The target is a DUF4279 domain-containing protein from bacteria.

Target sequence: MRGFLAGKEREEDTYFAYSATLRISGEIPDMDEISATLGLSPTHSHRKGEKRSANGHPYRQDMWSYTPAVERSEPLHRHIDALWLELKPHKRYLMGLKKSLNVDVFAGYRSNCDTAGIEVPHTSLEMFTELEIPFGVSIIVT

Starting nanobody, numbered sequentially along the chain: QVQLQESGGGLVQPGGSLRLSCAASGTIISRNNMGWYRQAPGKERELVASITSRGYIAYAESVEGRFTISRDNVKNTLYLQMNSLKPEDTAMYYCRDKTRDSWGQGTQVTVSS

Co-folded model of the target and the binder:
Amino acid sequence: MRGFLAGKEREEDTYFAYSATLRISGEIPDMDEISATLGLSPTHSHRKGEKRSANGHPYRQDMWSYTPAVERSEPLHRHIDALWLELKPHKRYLMGLKKSLNVDVFAGYRSNCDTAGIEVPHTSLEMFTELEIPFGVSIIVT
Amino acid sequence: QVQLQESGGGLVQPGGSLRLSCAASGTIISRNNMGWYRQAPGKERELVASITSRGYIAYAESVEGRFTISRDNVKNTLYLQMNSLKPEDTAMYYCRDKTRDSWGQGTQVTVSS
Repeated sequence: MRGFLAGKEREEDTYFAYSATLRISGEIPDMDEISATLGLSPTHSHRKGEKRSANGHPYRQDMWSYTPAVERSEPLHRHIDALWLELKPHKRYLMGLKKSLNVDVFAGYRSNCDTAGIEVPHTSLEMFTELEIPFGVSIIVT
Repeated sequence: QVQLQESGGGLVQPGGSLRLSCAASGTIISRNNMGWYRQAPGKERELVASITSRGYIAYAESVEGRFTISRDNVKNTLYLQMNSLKPEDTAMYYCRDKTRDSWGQGTQVTVSS
């Protein structure tokens, strides 16, 4: 079954939004080293103890994350492929980080359709097998 | 409008050198994250070299020590110096403004004896 289309015919009734984010978390000695080694600026970072909001709980760990600039309505595999394009040359470094840090990919799915499915071509799964990380999807249906 | 125009490709013997250029307009490359990518026939596009707005440089393992990315901020031009070329470097080479998500049309590099 093919993935879902964000079509003009369903603009008022149906939407789909996707993302894929590299997350590096734990006790991070030097976030600038991650940025320099990967050749990427983080889209988000924080230190343990910072608060998400004035009344929020402090973050429990350091975080460095990067989300490629892919239009959110593009299918999930386009986000995964864009991320792997940047990361693949640095596989050895990323595998090394896993010895002391959490390294994963947070795949996001959001829609207003409760009967939809997600399709990811096998060619887009290389990142997860090469980095030995789970393929997990955060699903929010409203 | 961002426009990226690559040049400098061609046919070269193994062990030879080429310098690729990417002239940019509608964007300021010194403020953006830039990269060179390549795609060989039948293969997926891959990152070759990148330079961040802060000047951090990274290379794919397969080209490290042989290729050098640089930029001329006055000419608003990105470069890729390719030395010690091998047949496996044969590909279409693309310049990308990663911040603006814009691609050039590509320049062919062919390494053959």

All structures and changes in binding described here are computed predictions, not measurements.

## Round 1

Problem: The starting nanobody is the first template. Its Thr52, in CDR2, rests against target Gly39. What does tyrosine in place of Thr52 do?

Solution: The predicted effect is strongly negative, and the template stays. No reliable binding arrangement emerges, perhaps because the ring is too large to fit against the target's loop.

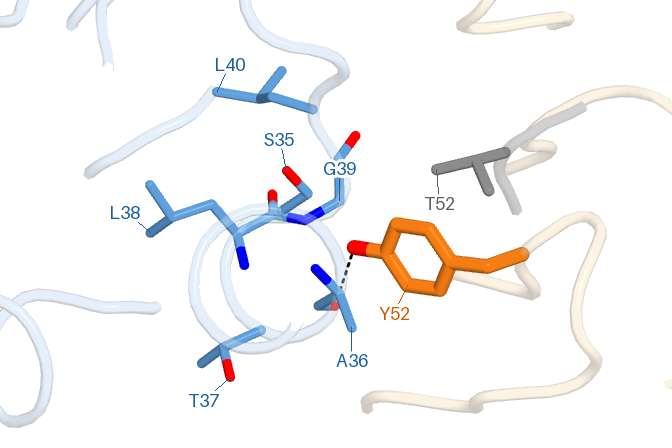
Tyrosine (orange) in place of Thr52 (gray), with target residues Ser35 to Leu40 in blue. These views use one predicted model apiece and draw its polar contacts as dashes; a bond that most other predictions lack is treated as absent in the text.

## Round 2

Problem: Arg31, in the binder's CDR1, has no lasting contact with the target. Does lysine in its place matter?

Solution: The ranking is essentially unchanged, and the mutation is not adopted. Lysine finds no steady partner either, as might be expected of a similar side chain away from the interface.

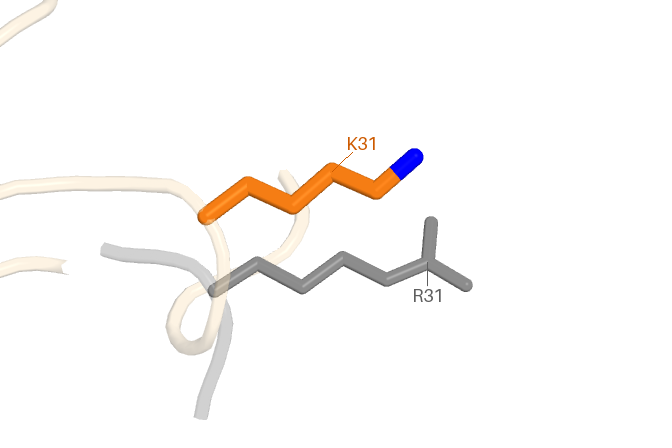
Lysine in place of Arg31, with no target residue near enough to draw.

## Round 3

Problem: Arg54, in CDR2, only grazes target Asp32. How does lysine in its place fare?

Solution: It ranks higher, and Lys54 enters the template. The lysine makes no steady contact, while the binder's framework Leu47 now lies against target Glu86. The contacts at position 54 do not explain the gain.

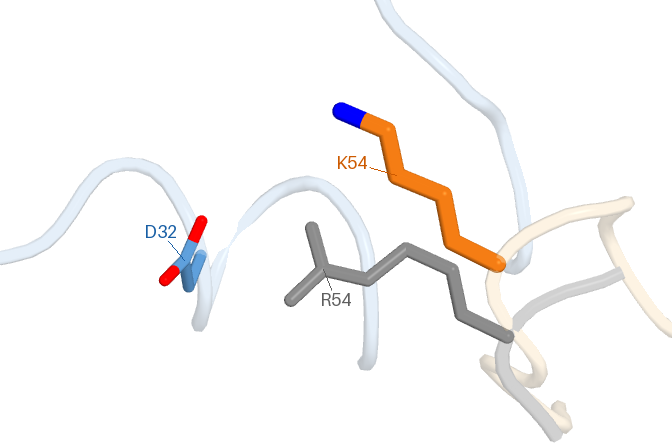
Lysine in place of Arg54, with target Asp32.

## Round 4

Problem: In the template, Tyr56 of CDR2 lies across target Asp32, Ser35 and Ala36 and hydrogen-bonds to Asp32. What follows from threonine in its place?

Solution: The mutation is predicted to impair binding severely and is dropped. The nanobody can no longer be placed with confidence. Threonine keeps a hydroxyl, but is probably too short to reach Asp32 or cover this stretch of helix.

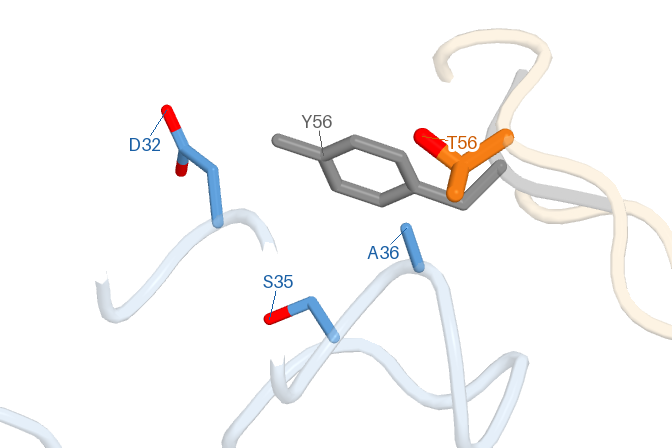
Threonine in place of Tyr56, with target Asp32, Ser35 and Ala36.

## Round 5

Problem: The same tyrosine's partners on the target helix include the negatively charged Asp32. What about lysine in place of Tyr56?

Solution: This variant ranks far lower, so Tyr56 stays. The modelled complex is uncertain. A possible charge pair apparently cannot stand in for the ring's broad, rigid surface.

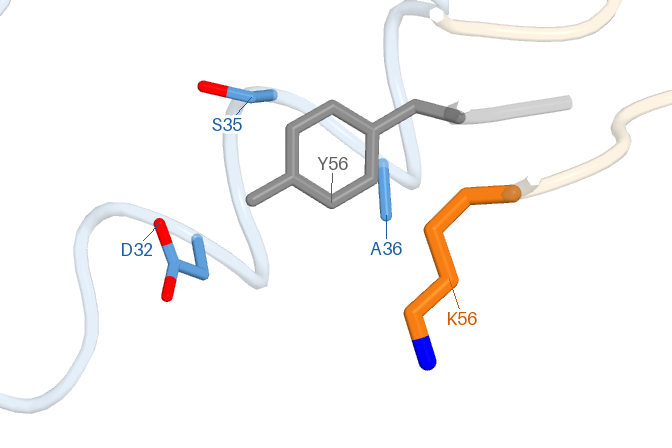
Lysine in place of Tyr56, with target Asp32, Ser35 and Ala36.

## Round 6

Problem: Asp101, in CDR3, brushes target Ala69 and Val70. What is the effect of methionine in its place?

Solution: The predicted effect is negative, and the template is unchanged. Met101 settles against Ala69, but binder Leu47 loses its contact with target Glu86. Hydrophobic bulk may suit this loop poorly, or may shift the nanobody at a cost elsewhere.

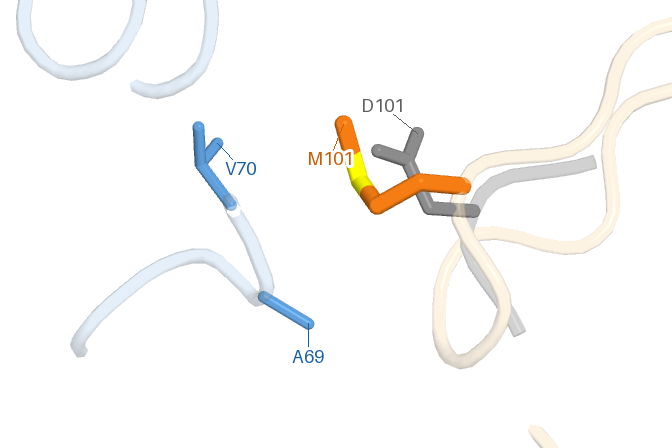
Methionine in place of Asp101, with target Ala69 and Val70.

## Round 7

Problem: Asn33 of CDR1 lightly touches target Ser41, as binder Asp101 does target Ala69 and Val70. What happens with tyrosine in place of Asn33 and asparagine in place of Asp101?

Solution: The pair ranks much lower and is discarded. It yields no dependable bound structure. Crowding of Ser41 by the new ring is plausible, though this round alone cannot separate the two mutations.

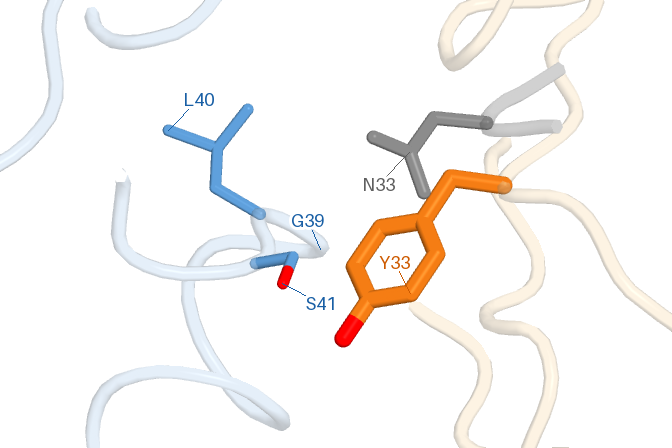
Tyrosine in place of Asn33, with target Gly39, Leu40 and Ser41.

## Round 8

Problem: In CDR3, Arg96 forms a salt bridge with target Glu86, and Thr99 skims target Ala69. How does proline in place of each fare?

Solution: Together they are predicted to impair binding, and neither is kept. Pro96 has no lasting contact, while Pro99 still skims Ala69. The lost salt bridge is a likely cause, but either proline could also distort the loop.

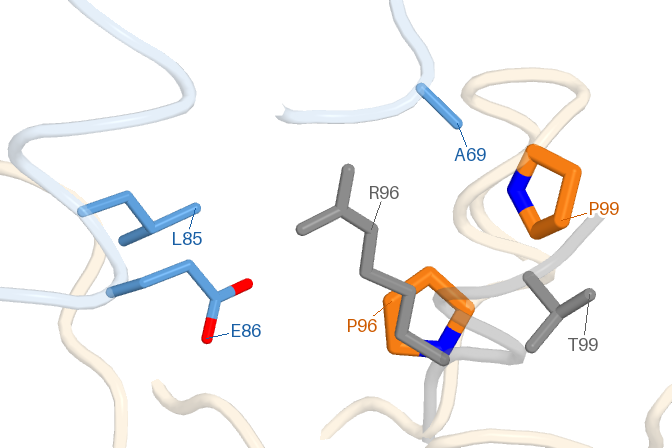
Prolines in place of Arg96 and Thr99, with target Ala69, Leu85 and Glu86.

## Round 9

Problem: The template's Thr52 sits against target Gly39 and Leu40. What does arginine in its place do?

Solution: The design ranks far lower, leaving the template as it is. Its position on the target is unresolved. As with tyrosine, the likely trouble is a large side chain in a tight space.

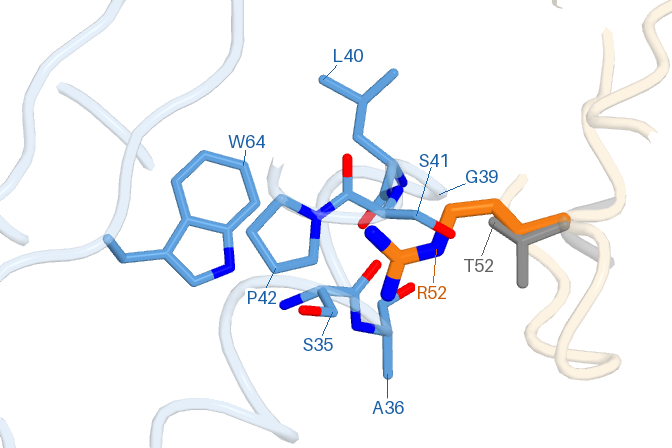
Arginine in place of Thr52, overlaid on the template's pose, with target residues including Gly39, Leu40, Ser41 and Trp64.

## Round 10

Problem: Ser50 of CDR2 hydrogen-bonds to the backbone of target Gly39, and Tyr56 covers target Asp32, Ser35 and Ala36. What comes of asparagine in place of Ser50 with threonine in place of Tyr56?

Solution: A large negative effect is predicted, and both are dropped. No trustworthy complex results. Thr56 alone does similar harm, so Asn50 evidently fails to rescue it, and its own effect is unknown.

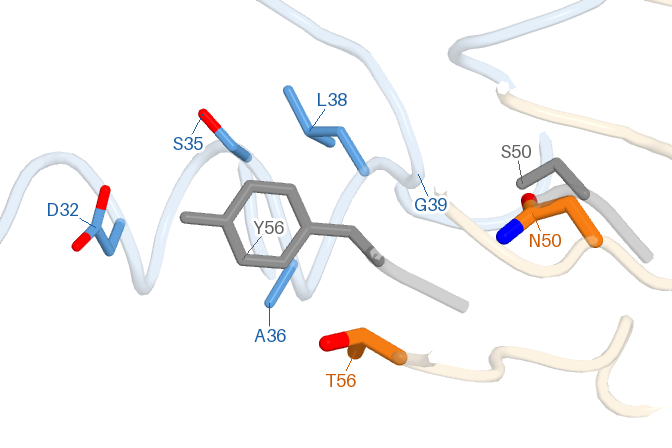
Asparagine in place of Ser50 and threonine in place of Tyr56, with target Asp32, Ser35, Ala36, Leu38 and Gly39.

## Round 11

Problem: The binder's Asn32, in CDR1, has no steady partner, and its Asp101 grazes target Ala69 and Val70. What about serine in place of Asn32 with asparagine in place of Asp101?

Solution: The pair is predicted to improve binding, and both join the template. Ser32 has no steady partner either, but Asn101 presses against Ala69 and hydrogen-bonds to its backbone. An amide can donate a hydrogen bond where a carboxylate cannot, which may explain the gain, although neither mutation is tested alone. The result also points to Tyr33 as the likely liability in round 7.

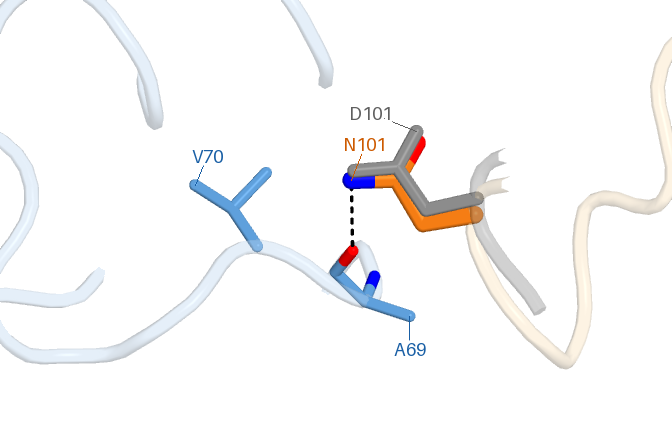
Asparagine in place of Asp101, with target Ala69 and Val70.

## Round 12

Problem: Binder Ser50 now just reaches target Leu38 and Gly39, while Tyr56 rests on target Asp32, Ser35 and Ala36. How do valine in place of Ser50 and alanine in place of Tyr56 fare?

Solution: The variant ranks far below the template and is set aside. It has no convincing placement on the target. Losing the ring could well be enough, though valine may contribute.

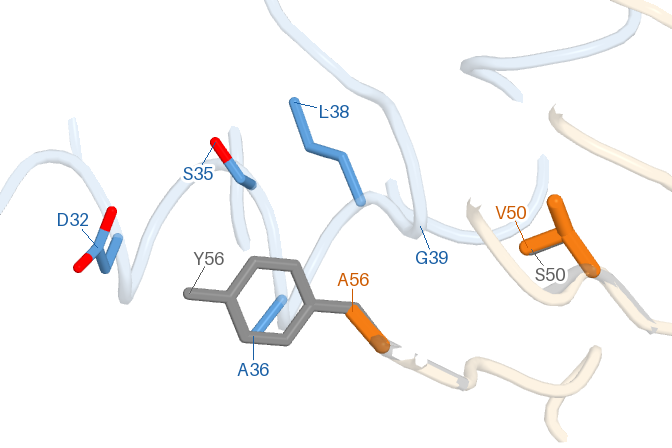
Valine in place of Ser50 and alanine in place of Tyr56, overlaid on the template's pose, with target Asp32, Ser35, Ala36, Leu38 and Gly39.

## Round 13

Problem: Ser53, in CDR2, makes glancing contact with target Ser41. What does aspartate in its place do?

Solution: The predicted effect is positive, and Asp53 is carried forward. It hydrogen-bonds to Ser41, probably because the carboxylate reaches farther and is a good acceptor. Elsewhere, binder Ser50 settles against target Gly39, and binder Lys98 trades its hydrogen bond to the Gly39 backbone for packing against target Glu86.

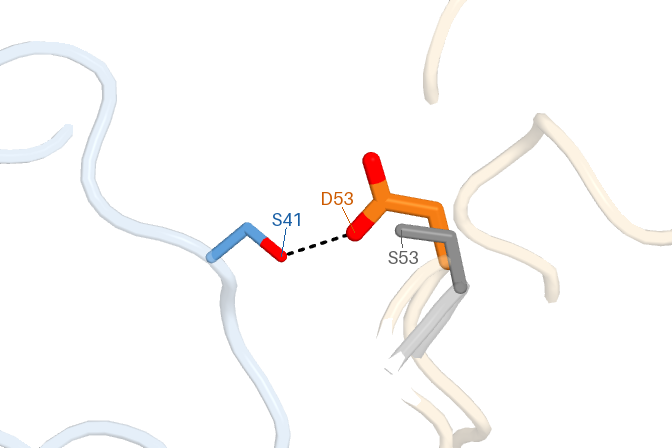
Aspartate in place of Ser53, with target Ser41.

## Round 14

Problem: In this template, Tyr56 hydrogen-bonds to target Asp32 and lies against it, Ser35 and Ala36. What happens with asparagine in place of Tyr56?

Solution: The design ranks lower, and tyrosine is retained. Asn56 touches only Ala36, so reduced coverage of the helix and the missing hydrogen bond probably account for the loss.

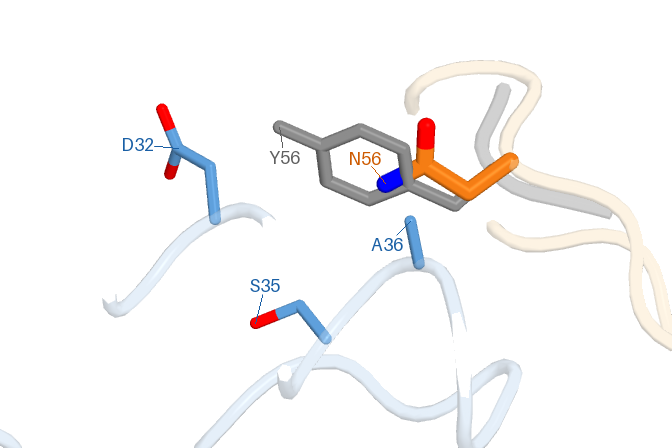
Asparagine in place of Tyr56, with target Asp32, Ser35 and Ala36.

## Round 15

Problem: Binder Ser50 rests on target Gly39, and Tyr56 keeps its contacts along the target helix. What results from threonine in place of Ser50 and arginine in place of Tyr56?

Solution: The combination is predicted to impair binding greatly and is not kept. Its bound arrangement is uncertain. The loss fits the other replacements of Tyr56, but the share due to Thr50 cannot be separated.

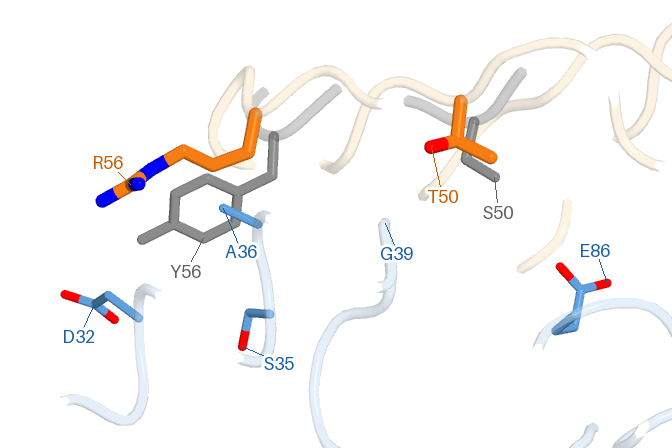
Threonine in place of Ser50 and arginine in place of Tyr56, with target Asp32, Ser35, Ala36, Gly39 and Glu86.

## Round 16

Problem: Binder Thr52 still lies against target Gly39 and Leu40. How does glutamine in its place fare?

Solution: It ranks much lower, and threonine remains. No reliable complex is found. Aromatic, charged and neutral polar replacements all fare badly here, which suggests that their greater size is the shared problem.

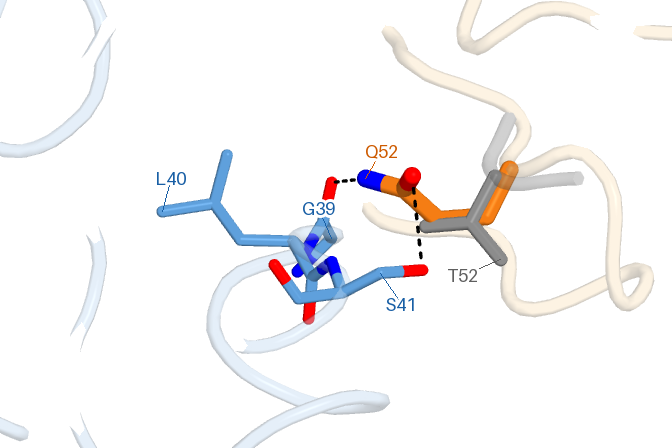
Glutamine in place of Thr52, with target Gly39, Leu40 and Ser41.

## The design and its target

The best design is the template from round 13, carrying Ser32, Asp53, Lys54 and Asn101. It ranks far higher than the start, and its interface is predicted with confidence.

Final sequence: QVQLQESGGGLVQPGGSLRLSCAASGTIISRSNMGWYRQAPGKERELVASITDKGYIAYAESVEGRFTISRDNVKNTLYLQMNSLKPEDTAMYYCRDKTRNSWGQGTQVTVSS

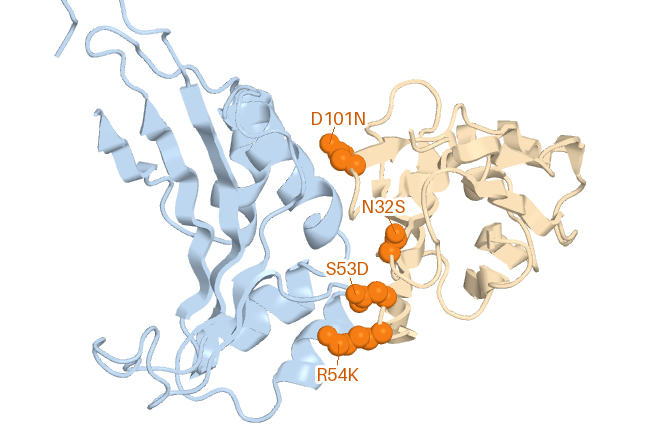
The final complex, with the target pale blue, the nanobody pale orange and the mutated side chains as orange spheres.

In CDR2, the predictions favor tyrosine at position 56, spanning the target helix at Asp32, Ser35 and Ala36. They also favor a compact threonine at 52, which sits with binder Ser50 against the target's Gly39 loop. Short polar side chains supply hydrogen bonds: Asp53 and Asn33 to target Ser41, and Asn101 to the backbone of target Ala69.

Target Glu86 forms modelled salt bridges with the binder's Arg96 and Lys98, suggesting that both should stay positive. Framework Tyr37 hydrogen-bonds to Glu86 and, with Leu47 and Trp103, covers target Leu85, Glu86 and Pro89. Framework Glu44 pairs with target Lys88, though it lies near the like-charged Glu126. Of these binder positions, only 96 is probed by mutation.

The predictions argue against enlarging position 52, giving up the ring at 56 or placing methionine at 101. Less certainly, since the evidence comes from paired mutations, they also disfavor a bulky ring at 33 and prolines at 96 and 99.